# Heavy- and light-chain contacts on the lysine-rich face of MerP

The target was MerP from Bacteroidota, a member of a family of small mercury-binding proteins. The binder was an antibody Fv, a paired heavy and light variable domain.

Target sequence: MVFICTALFFLPANVYGQKKKNEDTIKIKTSAICGMCKTRIEKAMAFEKGVKDVSLDDKTKVLTLVYKPSKTNPETLRNAVTKIGYDADDKPADPVAYDKLPPCCKKGNEAH

Starting binder sequence: VH: EVQLVESGGGLIQPGGSLRLSCVVSGFTVSDHFMSWIRQAPGKGLEWVSVIFPGGTIHYADSVKGRFTISRDSSQNTLYLQMNSLRAEDTAVYYCARGLGELDAWGQGTLVTVSS VL: DIQMTQSPSPLSASVGDRVTITCQASQDIDDRLNWYQQKPGKAPKLLIHDADSLQAGVPSRFSGSGSGTDFTFTISSLQPEDIATYYCQQVATEQQTFGGGTKVEIK

In silico complex, binder last:
Amino acid sequence: MVFICTALFFLPANVYGQKKKNEDTIKIKTSAICGMCKTRIEKAMAFEKGVKDVSLDDKTKVLTLVYKPSKTNPETLRNAVTKIGYDADDKPADPVAYDKLPPCCKKGNEAH
Amino acid sequence: EVQLVESGGGLIQPGGSLRLSCVVSGFTVSDHFMSWIRQAPGKGLEWVSVIFPGGTIHYADSVKGRFTISRDSSQNTLYLQMNSLRAEDTAVYYCARGLGELDAWGQGTLVTVSS
Amino acid sequence: DIQMTQSPSPLSASVGDRVTITCQASQDIDDRLNWYQQKPGKAPKLLIHDADSLQAGVPSRFSGSGSGTDFTFTISSLQPEDIATYYCQQVATEQQTFGGGTKVEIK
């Protein structure tokens, strides 16, 4: 007599905590050095595909992005920062974009 | 419960000034993009201004130099200072949460600019 | 600035009809387009973001499609409470622009 164990598994009706749908957050260390950098980065990244929120911290130069994972991803977002002329974590700025930055936004120039 | 309540609208002569207020509840005004949208009577929607969580500001070309967006986190209030008002500024002014995805709106305040 | 052209305006339809509104951008905006409903005397309400993504709590009879320059908003079966003006909005640039609106009326 063979006992067939039918494992009744309930599909978990997991009620994950109330979190915003389709949102995730990334923090990117940037090479921003002045207040003009903050404005340039925030303006450009606010209109990047999938970005829902943007804030650059003046002191740490860390860019916080809230984004839609269905529309973009961390690597695309880092690349977008480099394409406007700034380092994104360990990814260096695009050299052509960097060269087009105002002098006050280039490495080796200090905000006055 | 998210709520936005505009005030400060009224009748003003051309060249005059008004300050609009938008008191928000259910969220912190400085944690979100906050926008002003206007609608002339019987007309469509027109974006006016946005302030970023980080303090970066944008204006529509039609209001640059005349309007100033600001906020006060301690009173959880968004402001629009409107100077050098023109007849074409006549509209219902809405405050809204968001940059382009305007997911919460007030009921608006009417500004009439007429001699 | 990016010009947004909506059609038709106005639009009359019967309850239960499929209603289609189009929006055309003067240049490529990818999927960077939102749709709003504004009922008479009320503030606008966001229905659809990113051309085709329905906001939470919005009835499934509303849908959007398109990319690039041509966009479509559809009500699969018009209800009496859907009497409103519908606006598209491009959000690809800092000078955000709305279409002229489409007033939907019941015959």
């Amino acid at each position: 007599m063979v006992f067939i164990c039918t494992a009744l598994f309930f599909l978990p009706a997991n009620v994950y905590g109330q979190k915003k749908k389709n949102e995730d957050t990334i923090k990117i260390k940037t090479s921003a050095i002045c207040g003009m950098c903050k404005t340039r980065i925030e303006k450009a990244m606010a209109f990047e595909k999938g970005v829902k929120d943007v804030s650059l911290d003046d002191k740490t130069k860390v860019l916080t992005l809230v984004y839609k994972p269905s529309k973009t991803n961390p690597e695309t977002l880092r690349n977008a920062v480099t394409k406007i002329g700034y380092d994104a974590d360990d990814k260096p700025a695009d050299p052509v974009a960097y060269d087009k930055l105002p002098p006050c936004c280039k490495k080796g120039n200090e905000a006055h | 419960e998210v709520q936005l309540v505009e005030s400060g609208g009224g009748l003003i002569q051309p060249g005059g000034s008004l300050r609009l207020s938008c008191v928000v509840s259910g969220f912190t005004v400085s944690d979100h993009f906050m926008s002003w949208i206007r609608q002339a009577p019987g007309k469509g929607l027109e974006w006016v201004s946005v302030i970023f969580p980080g303090g970066t500001i944008h204006y529509a070309d039609s209001v640059k130099g005349r309007f100033t967006i600001s906020r006060d986190s301690s009173q959880n209030t968004l402001y629009l200072q409107m100077n050098s008002l023109r007849a074409e500024d006549t509209a219902v002014y809405y405050c809204a949460r968001g940059l382009g995805e305007l997911d919460a709106w007030g009921q608006g305040t009417l500004v009439t600019v007429s001699s | 600035d990016i010009q947004m052209t909506q059609s038709p305006s106005p639009l009359s339809a019967s309850v239960g009809d499929r209603v289609t509104i189009t929006c055309q951008a003067s240049q490529d905006i990818d999927d960077r387009l939102n749709w709003y409903q504004q009922k008479p005397g009320k503030a606008p309400k966001l229905l659809i973001h990113d051309a085709d993504s329905l906001q939470a709590g919005v009835p499934s009879r509303f849908s959007g499609s398109g990319s690039g320059t041509d966009f479509t908003f559809t009500i699969s079966s018009l209800q009496p409470e859907d009497i409103a003006t519908y606006y598209c909005q491009q959000v690809a640039t800092e000078q955000q622009t709305f279409g002229g609106g489409t007033k939907v009326e019941i015959k």

## The target site and the starting contacts

Residues are numbered sequentially along each chain. Structures and binding changes alike are a computational model's predictions, not observations.

The site combined a target helix (K38, T39, E42, K43, A46, F47), a strand (K52, D53, V54) and loops carrying K49, K68 and K71. It was therefore rich in positive charge, with a small greasy patch at A46, F47 and V54 and two acids, E42 and D53.

In the starting binder, heavy F33, F52 and L99 covered the greasy patch, while heavy T56 hydrogen-bonded to E42. Heavy E101 and light D30, D31 and D50 paired with target lysines. Light R32 reached the backbone of F47. This starting binder was the first template.

## Heavy CDR-H3 and CDR-H1: positions 101 and 33

Trial 1 tested heavy E101R. Applied to this binder, the mutation was predicted to be strongly detrimental to binding the target, and the template was kept. E101, in CDR-H3, had formed a salt bridge with target K68. R101 paired instead with target E23, and light D31 lost its salt bridge with K71. A likely reason is charge: an arginine is poorly suited to a surface crowded with lysines.

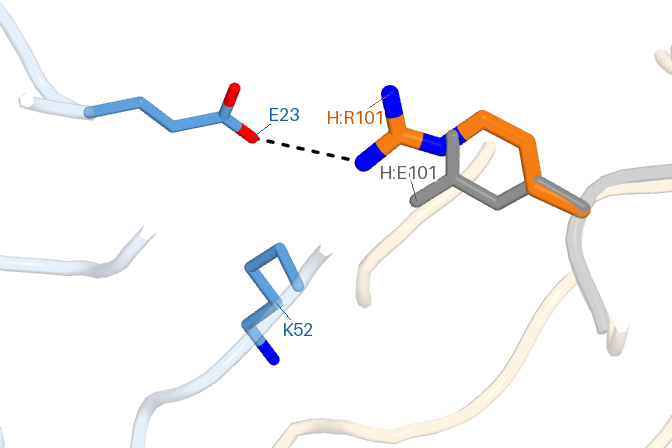
Heavy E101R near target E23 and K52, with the old side chain in gray, the new one in orange and the target's residues in blue. Dashes in these pictures mark polar contacts in a single prediction; some don't hold up in repeat predictions, and the text doesn't count them.

Trial 2 tested heavy F33K. With the template as the baseline, the mutation was predicted to lower affinity for the target by a large margin, so it was not carried forward. F33, in CDR-H1, had packed against target A46, D53 and V54. K33 gained a salt bridge with D53 and a hydrogen bond to the backbone of K52, but the modelled pose shifted and heavy E101 lost its salt bridge with K68. The new polar contacts probably did not repay the loss of a greasy aromatic ring.

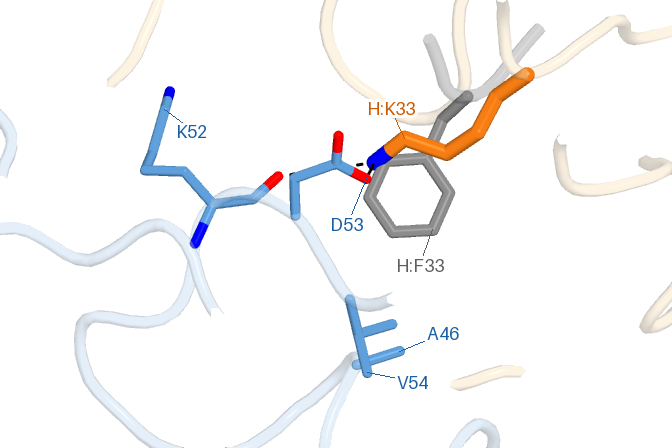
Heavy F33K near target A46, K52, D53 and V54.

## Heavy CDR-H2: positions 52 and 54

Trial 3 combined heavy F52S and G54S. With both engineered into this binder, the target was predicted to find it a looser partner, and the template stood. F52 had packed on target E42, K43, A46 and V54, whereas S52 kept only a marginal contact with E42. The backbone of G54 had hydrogen-bonded to K38; S54 hydrogen-bonded to E42 instead. The small, polar S52 probably left the greasy patch less well covered, though the two mutations cannot be separated.

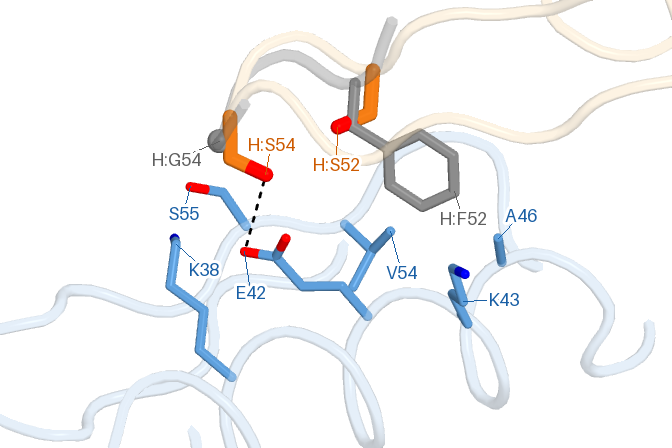
Heavy F52S and G54S near target K38, E42, K43, A46, V54 and S55.

Trial 4 combined heavy F52H and E101L. The pair was predicted to be neutral for binding, and the template was retained. H52 packed only on target E42, and L101 made no lasting contact where E101 had paired with K68. Heavy F33 also lost its packing on D53 and V54. In return, the backbone of heavy I57 hydrogen-bonded to K43, and heavy H58 packed on F47. These gains may have offset the losses, but the contacts do not settle the matter.

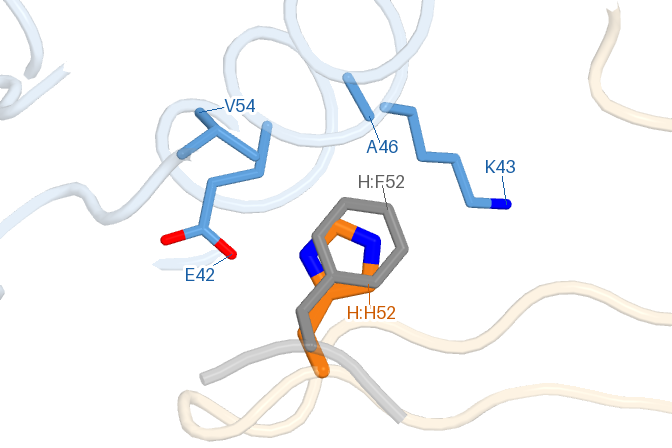
Heavy F52H near target E42, K43, A46 and V54.

## Heavy CDR-H1 and CDR-H2 with light CDR-L2: positions 33, 52 and 50

Trial 5 combined heavy F33Y and light D50Q. The reading from the model was a probable loss in affinity, and neither mutation was kept. Y33 still packed on target D53 and hydrogen-bonded to the backbone of V54, but it no longer packed on A46. In CDR-L2, D50 had formed a salt bridge with K68; Q50 could offer only a hydrogen bond and packing there. Losing a negative charge beside lysines may have contributed, although the tyrosine was changed in at the same time.

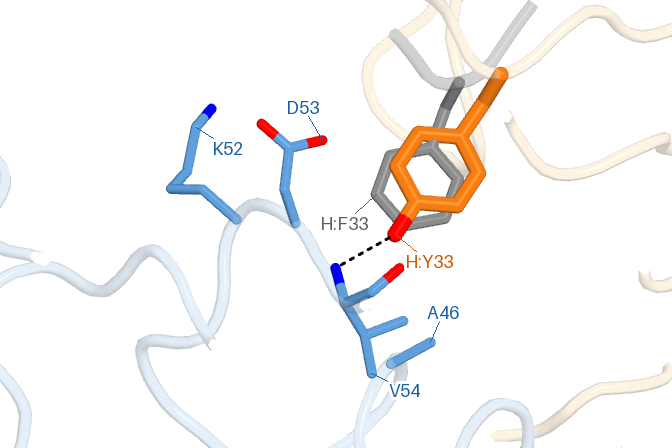
Heavy F33Y near target A46, K52, D53 and V54.

Trial 6 combined heavy F52E and light D50E. Applied to this binder, the pair was predicted to be beneficial for binding the target, and both mutations entered the template. E52 packed on target E42 despite sharing its negative charge, and gave up the contacts with K43, A46 and V54. Light E50 kept the salt bridge with K68 and packed on both K68 and K71. Nearby, heavy P53 packed on D53, and the backbone of G54 hydrogen-bonded to that of V54. The longer acid at light 50 may have suited the lysines, but the pairing hides which mutation helped, and E52 beside E42 does not look like an obvious source of gain.

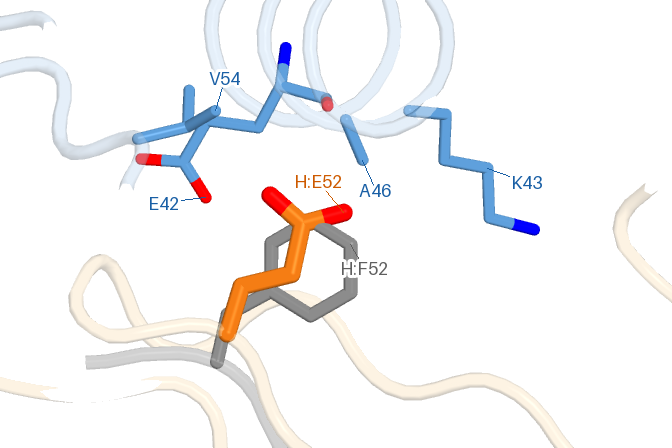
Heavy F52E near target E42, K43, A46 and V54.

## The edge of CDR-H2 and the light-chain loops: positions 58, 32 and 94

Trial 7 tested heavy H58L. With the updated template as the baseline, the mutation was predicted to raise affinity for the target, and it was carried forward. H58, in CDR-H2, already packed on target K43 and F47, and L58 packed on the same two residues. Light E50 also gained a salt bridge with K71. Leucine's greasier side chain probably suited F47 better, and here no second mutation clouded the result.

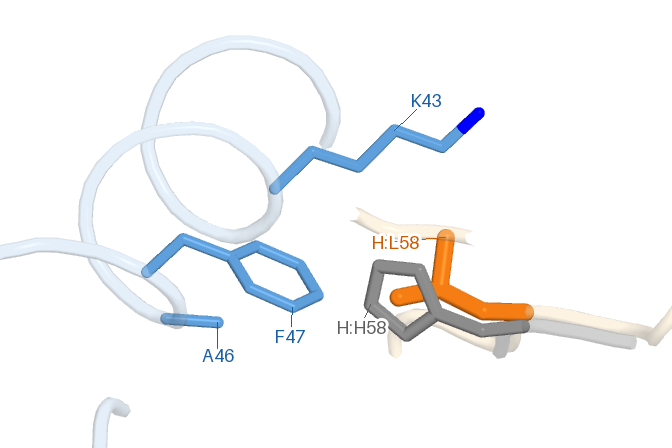
Heavy H58L near target K43, A46 and F47.

Trial 8 combined heavy E101Y and light R32S. With both in place, the target was predicted to find the binder a much looser partner, so the template did not change. E101 had formed salt bridges with target K52 and K68; Y101 only packed on them. In CDR-L1, R32 had hydrogen-bonded to the backbone of F47, while S32 made no lasting contact. Charge pairing and a long polar reach were lost together, and either loss could have contributed.

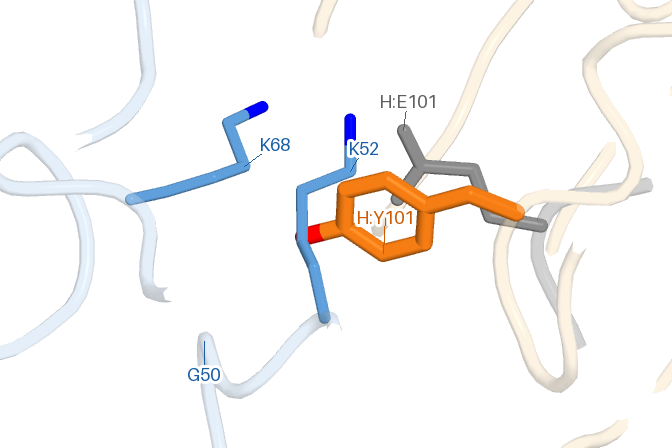
Heavy E101Y near target G50, K52 and K68.

Trial 9 combined heavy L58S and light E94Y. The pair was predicted to be unfavorable for binding, and the template was kept. S58 retained only a slight contact with target K43, where L58 had packed on K43 and F47. In CDR-L3, Y94 packed on K43 and F47, more than E94 had managed. The added tyrosine contact evidently did not make up the difference, and the loss of greasy surface at heavy 58 is a plausible reason.

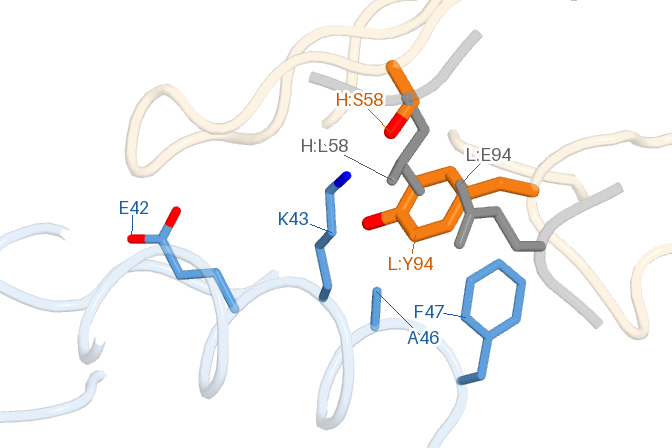
Heavy L58S and light E94Y near target E42, K43, A46 and F47.

## CDR-H2 against the helix and strand: positions 52, 54 and 56

Trial 10 combined heavy E52F and light S53Y. The model's verdict was probably no real difference, and the template stayed as it was. F52 regained packing on target E42, K43, A46 and V54, and light Y53 packed on K71. Meanwhile, heavy F33 lost its packing on A46 and K52 and its backbone hydrogen bond to D53. The gains at one aromatic position may have been cancelled by losses at the other.

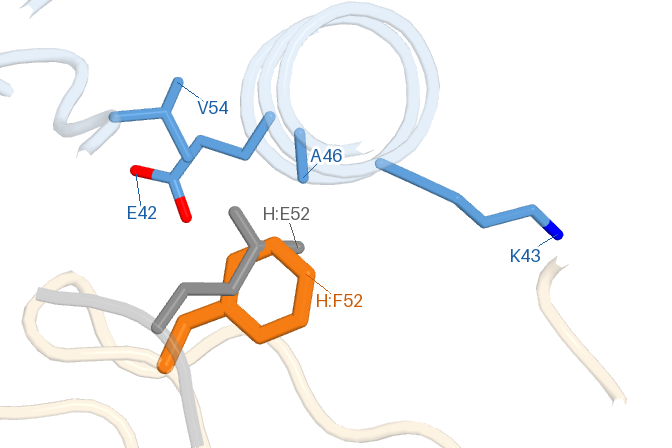
Heavy E52F near target E42, K43, A46 and V54.

Trial 11 combined heavy F33Y and G54S. Applied to this binder, the pair was predicted to be severely detrimental to binding the target, and it was not adopted. F33 had packed on target A46, K52, D53 and V54, but Y33 packed only on D53. G54 lost its backbone hydrogen bonds to K38 and V54, and S54 gained one to E42. Tyrosine's added polarity may have fitted the greasy patch poorly, but the change at 54 could also have done harm.

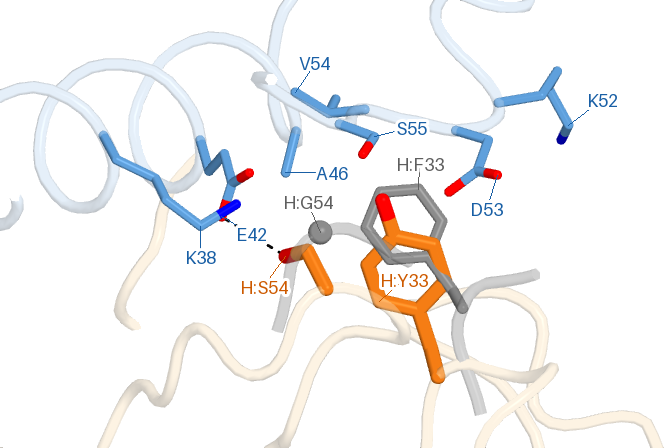
Heavy F33Y and G54S near target K38, E42, A46, K52, D53, V54 and S55.

## Light framework, CDR-H1 and CDR-H3: positions 49, 33, 100 and 99

Trial 12 combined light R32Y and H49R. With the template as the baseline, the pair was predicted to lower affinity for the target greatly, and the template was unchanged. R32 had hydrogen-bonded to the backbone of target F47, and H49, a framework residue, had only grazed K68. The model did not place the variant reliably enough for its new contacts to be read. An extra positive charge near K68 may have been unwelcome, but this remains a guess.

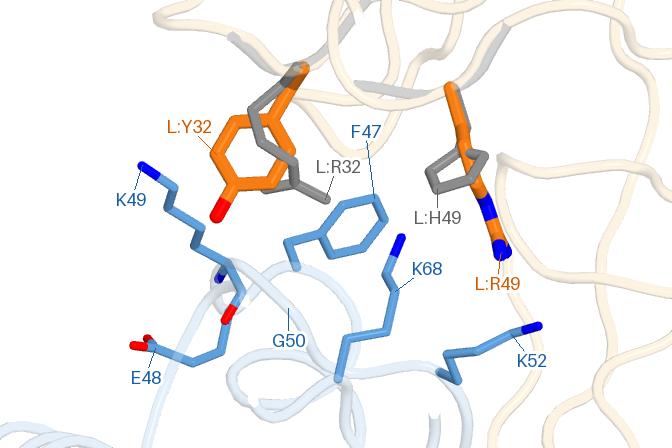
Light R32Y and H49R, laid onto the earlier design's pose, near target F47, E48, K49, G50, K52 and K68.

Trial 13 combined heavy F33I and T56G. With both engineered in, the target was predicted to find the binder a far looser partner, and the template was retained. I33 packed on target D53 and V54 but not on A46 or K52. T56 had hydrogen-bonded to E42 and packed on E42 and K43, while G56 merely brushed T39. Glycine has no side chain with which to replace those contacts, and isoleucine lacks an aromatic ring, so both changes may have cost affinity.

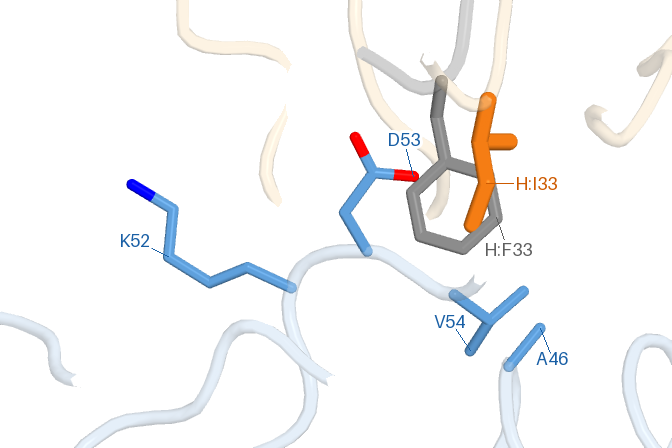
Heavy F33I near target A46, K52, D53 and V54.

Trial 14 combined heavy E52F and G100W. The pair was predicted to be favorable for binding, and both mutations entered the template. F52 packed on target E42, A46 and V54. In CDR-H3, G100 had made no lasting contact, whereas W100 packed on A46, K52 and D53 and hydrogen-bonded to the backbone of A46. The pose shifted, and F33 lost the same contacts as in trial 10. The large aromatic side chain probably helped by filling space that glycine left empty, but G100W was never tested alone.

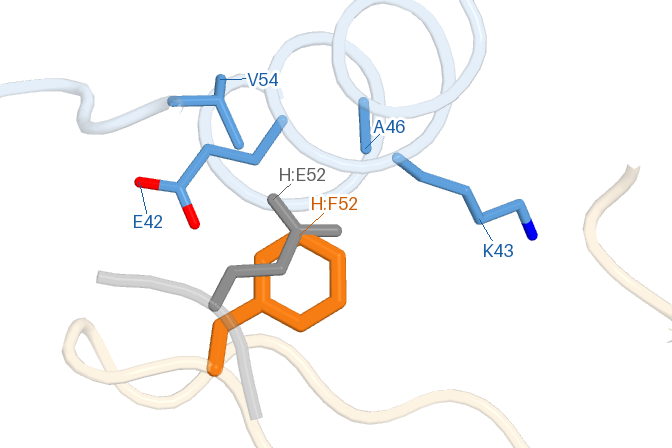
Heavy E52F near target E42, K43, A46 and V54.

Trial 15 tested heavy L99F. The reading was a probable loss in affinity, and the template was kept. L99, in CDR-H3, had packed on target F47, and F99 did the same. The listed contacts therefore do not explain the predicted loss; the bulkier ring may simply have fitted less well.

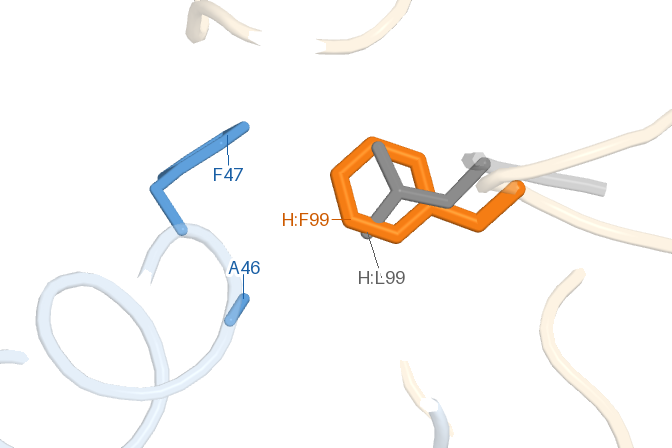
Heavy L99F near target A46 and F47.

## The final interface

The best design was the template from trial 14. It differed from the starting binder by heavy H58L, heavy G100W and light D50E, with heavy 52 back to phenylalanine. It was predicted to bind far better than the start, through a confidently modelled interface.

Final binder sequence: VH: EVQLVESGGGLIQPGGSLRLSCVVSGFTVSDHFMSWIRQAPGKGLEWVSVIFPGGTILYADSVKGRFTISRDSSQNTLYLQMNSLRAEDTAVYYCARGLWELDAWGQGTLVTVSS VL: DIQMTQSPSPLSASVGDRVTITCQASQDIDDRLNWYQQKPGKAPKLLIHEADSLQAGVPSRFSGSGSGTDFTFTISSLQPEDIATYYCQQVATEQQTFGGGTKVEIK

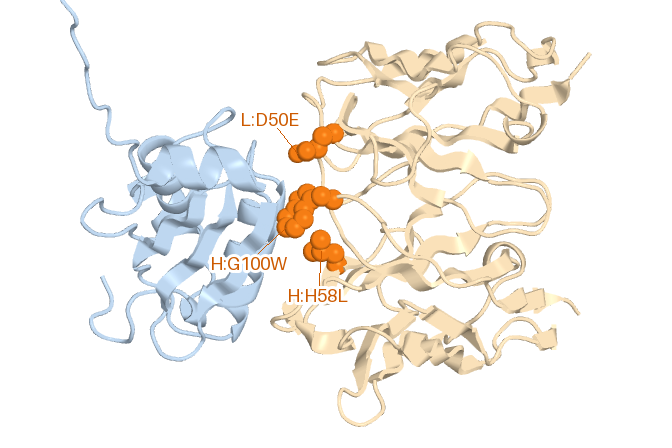
The whole final complex, with the target in pale blue, the binder in pale orange and the side chains that differ from the start as orange spheres.

## What this target wants from a binder

The predictions favored greasy side chains over the patch formed by target A46, F47 and V54. At heavy 33, phenylalanine was the best choice tried: lysine alone was much worse, and tyrosine and isoleucine appeared only in losing pairs. Leucine was favored at heavy 58, where it beat histidine on its own, and at heavy 99, where phenylalanine was worse. Tryptophan at heavy 100 looked promising, though its gain came alongside E52F.

Heavy 52 was more permissive. Phenylalanine, glutamate and histidine all appeared in pairs that held or improved predicted affinity, while serine appeared in a losing one.

Around target K43, K52, K68 and K71, the predictions favored acids. Glutamate at light 50 was part of a winning pair, and glutamine part of a losing one. At heavy 101, arginine alone was strongly unfavorable. Leucine there came in a neutral pair, so an acid may not be essential, but a positive charge is best avoided. Light D30 and D31, never varied, both paired with K71 in the final model.

The polar contacts also appeared worth keeping. Light R32 reached the target's backbone, and both pairs that replaced it lost heavily. Heavy T56 contacted E42, and the pair that removed its side chain did too. Serine at heavy 54 appeared only in losing pairs, so glycine is the safer choice, although its own effect was never isolated.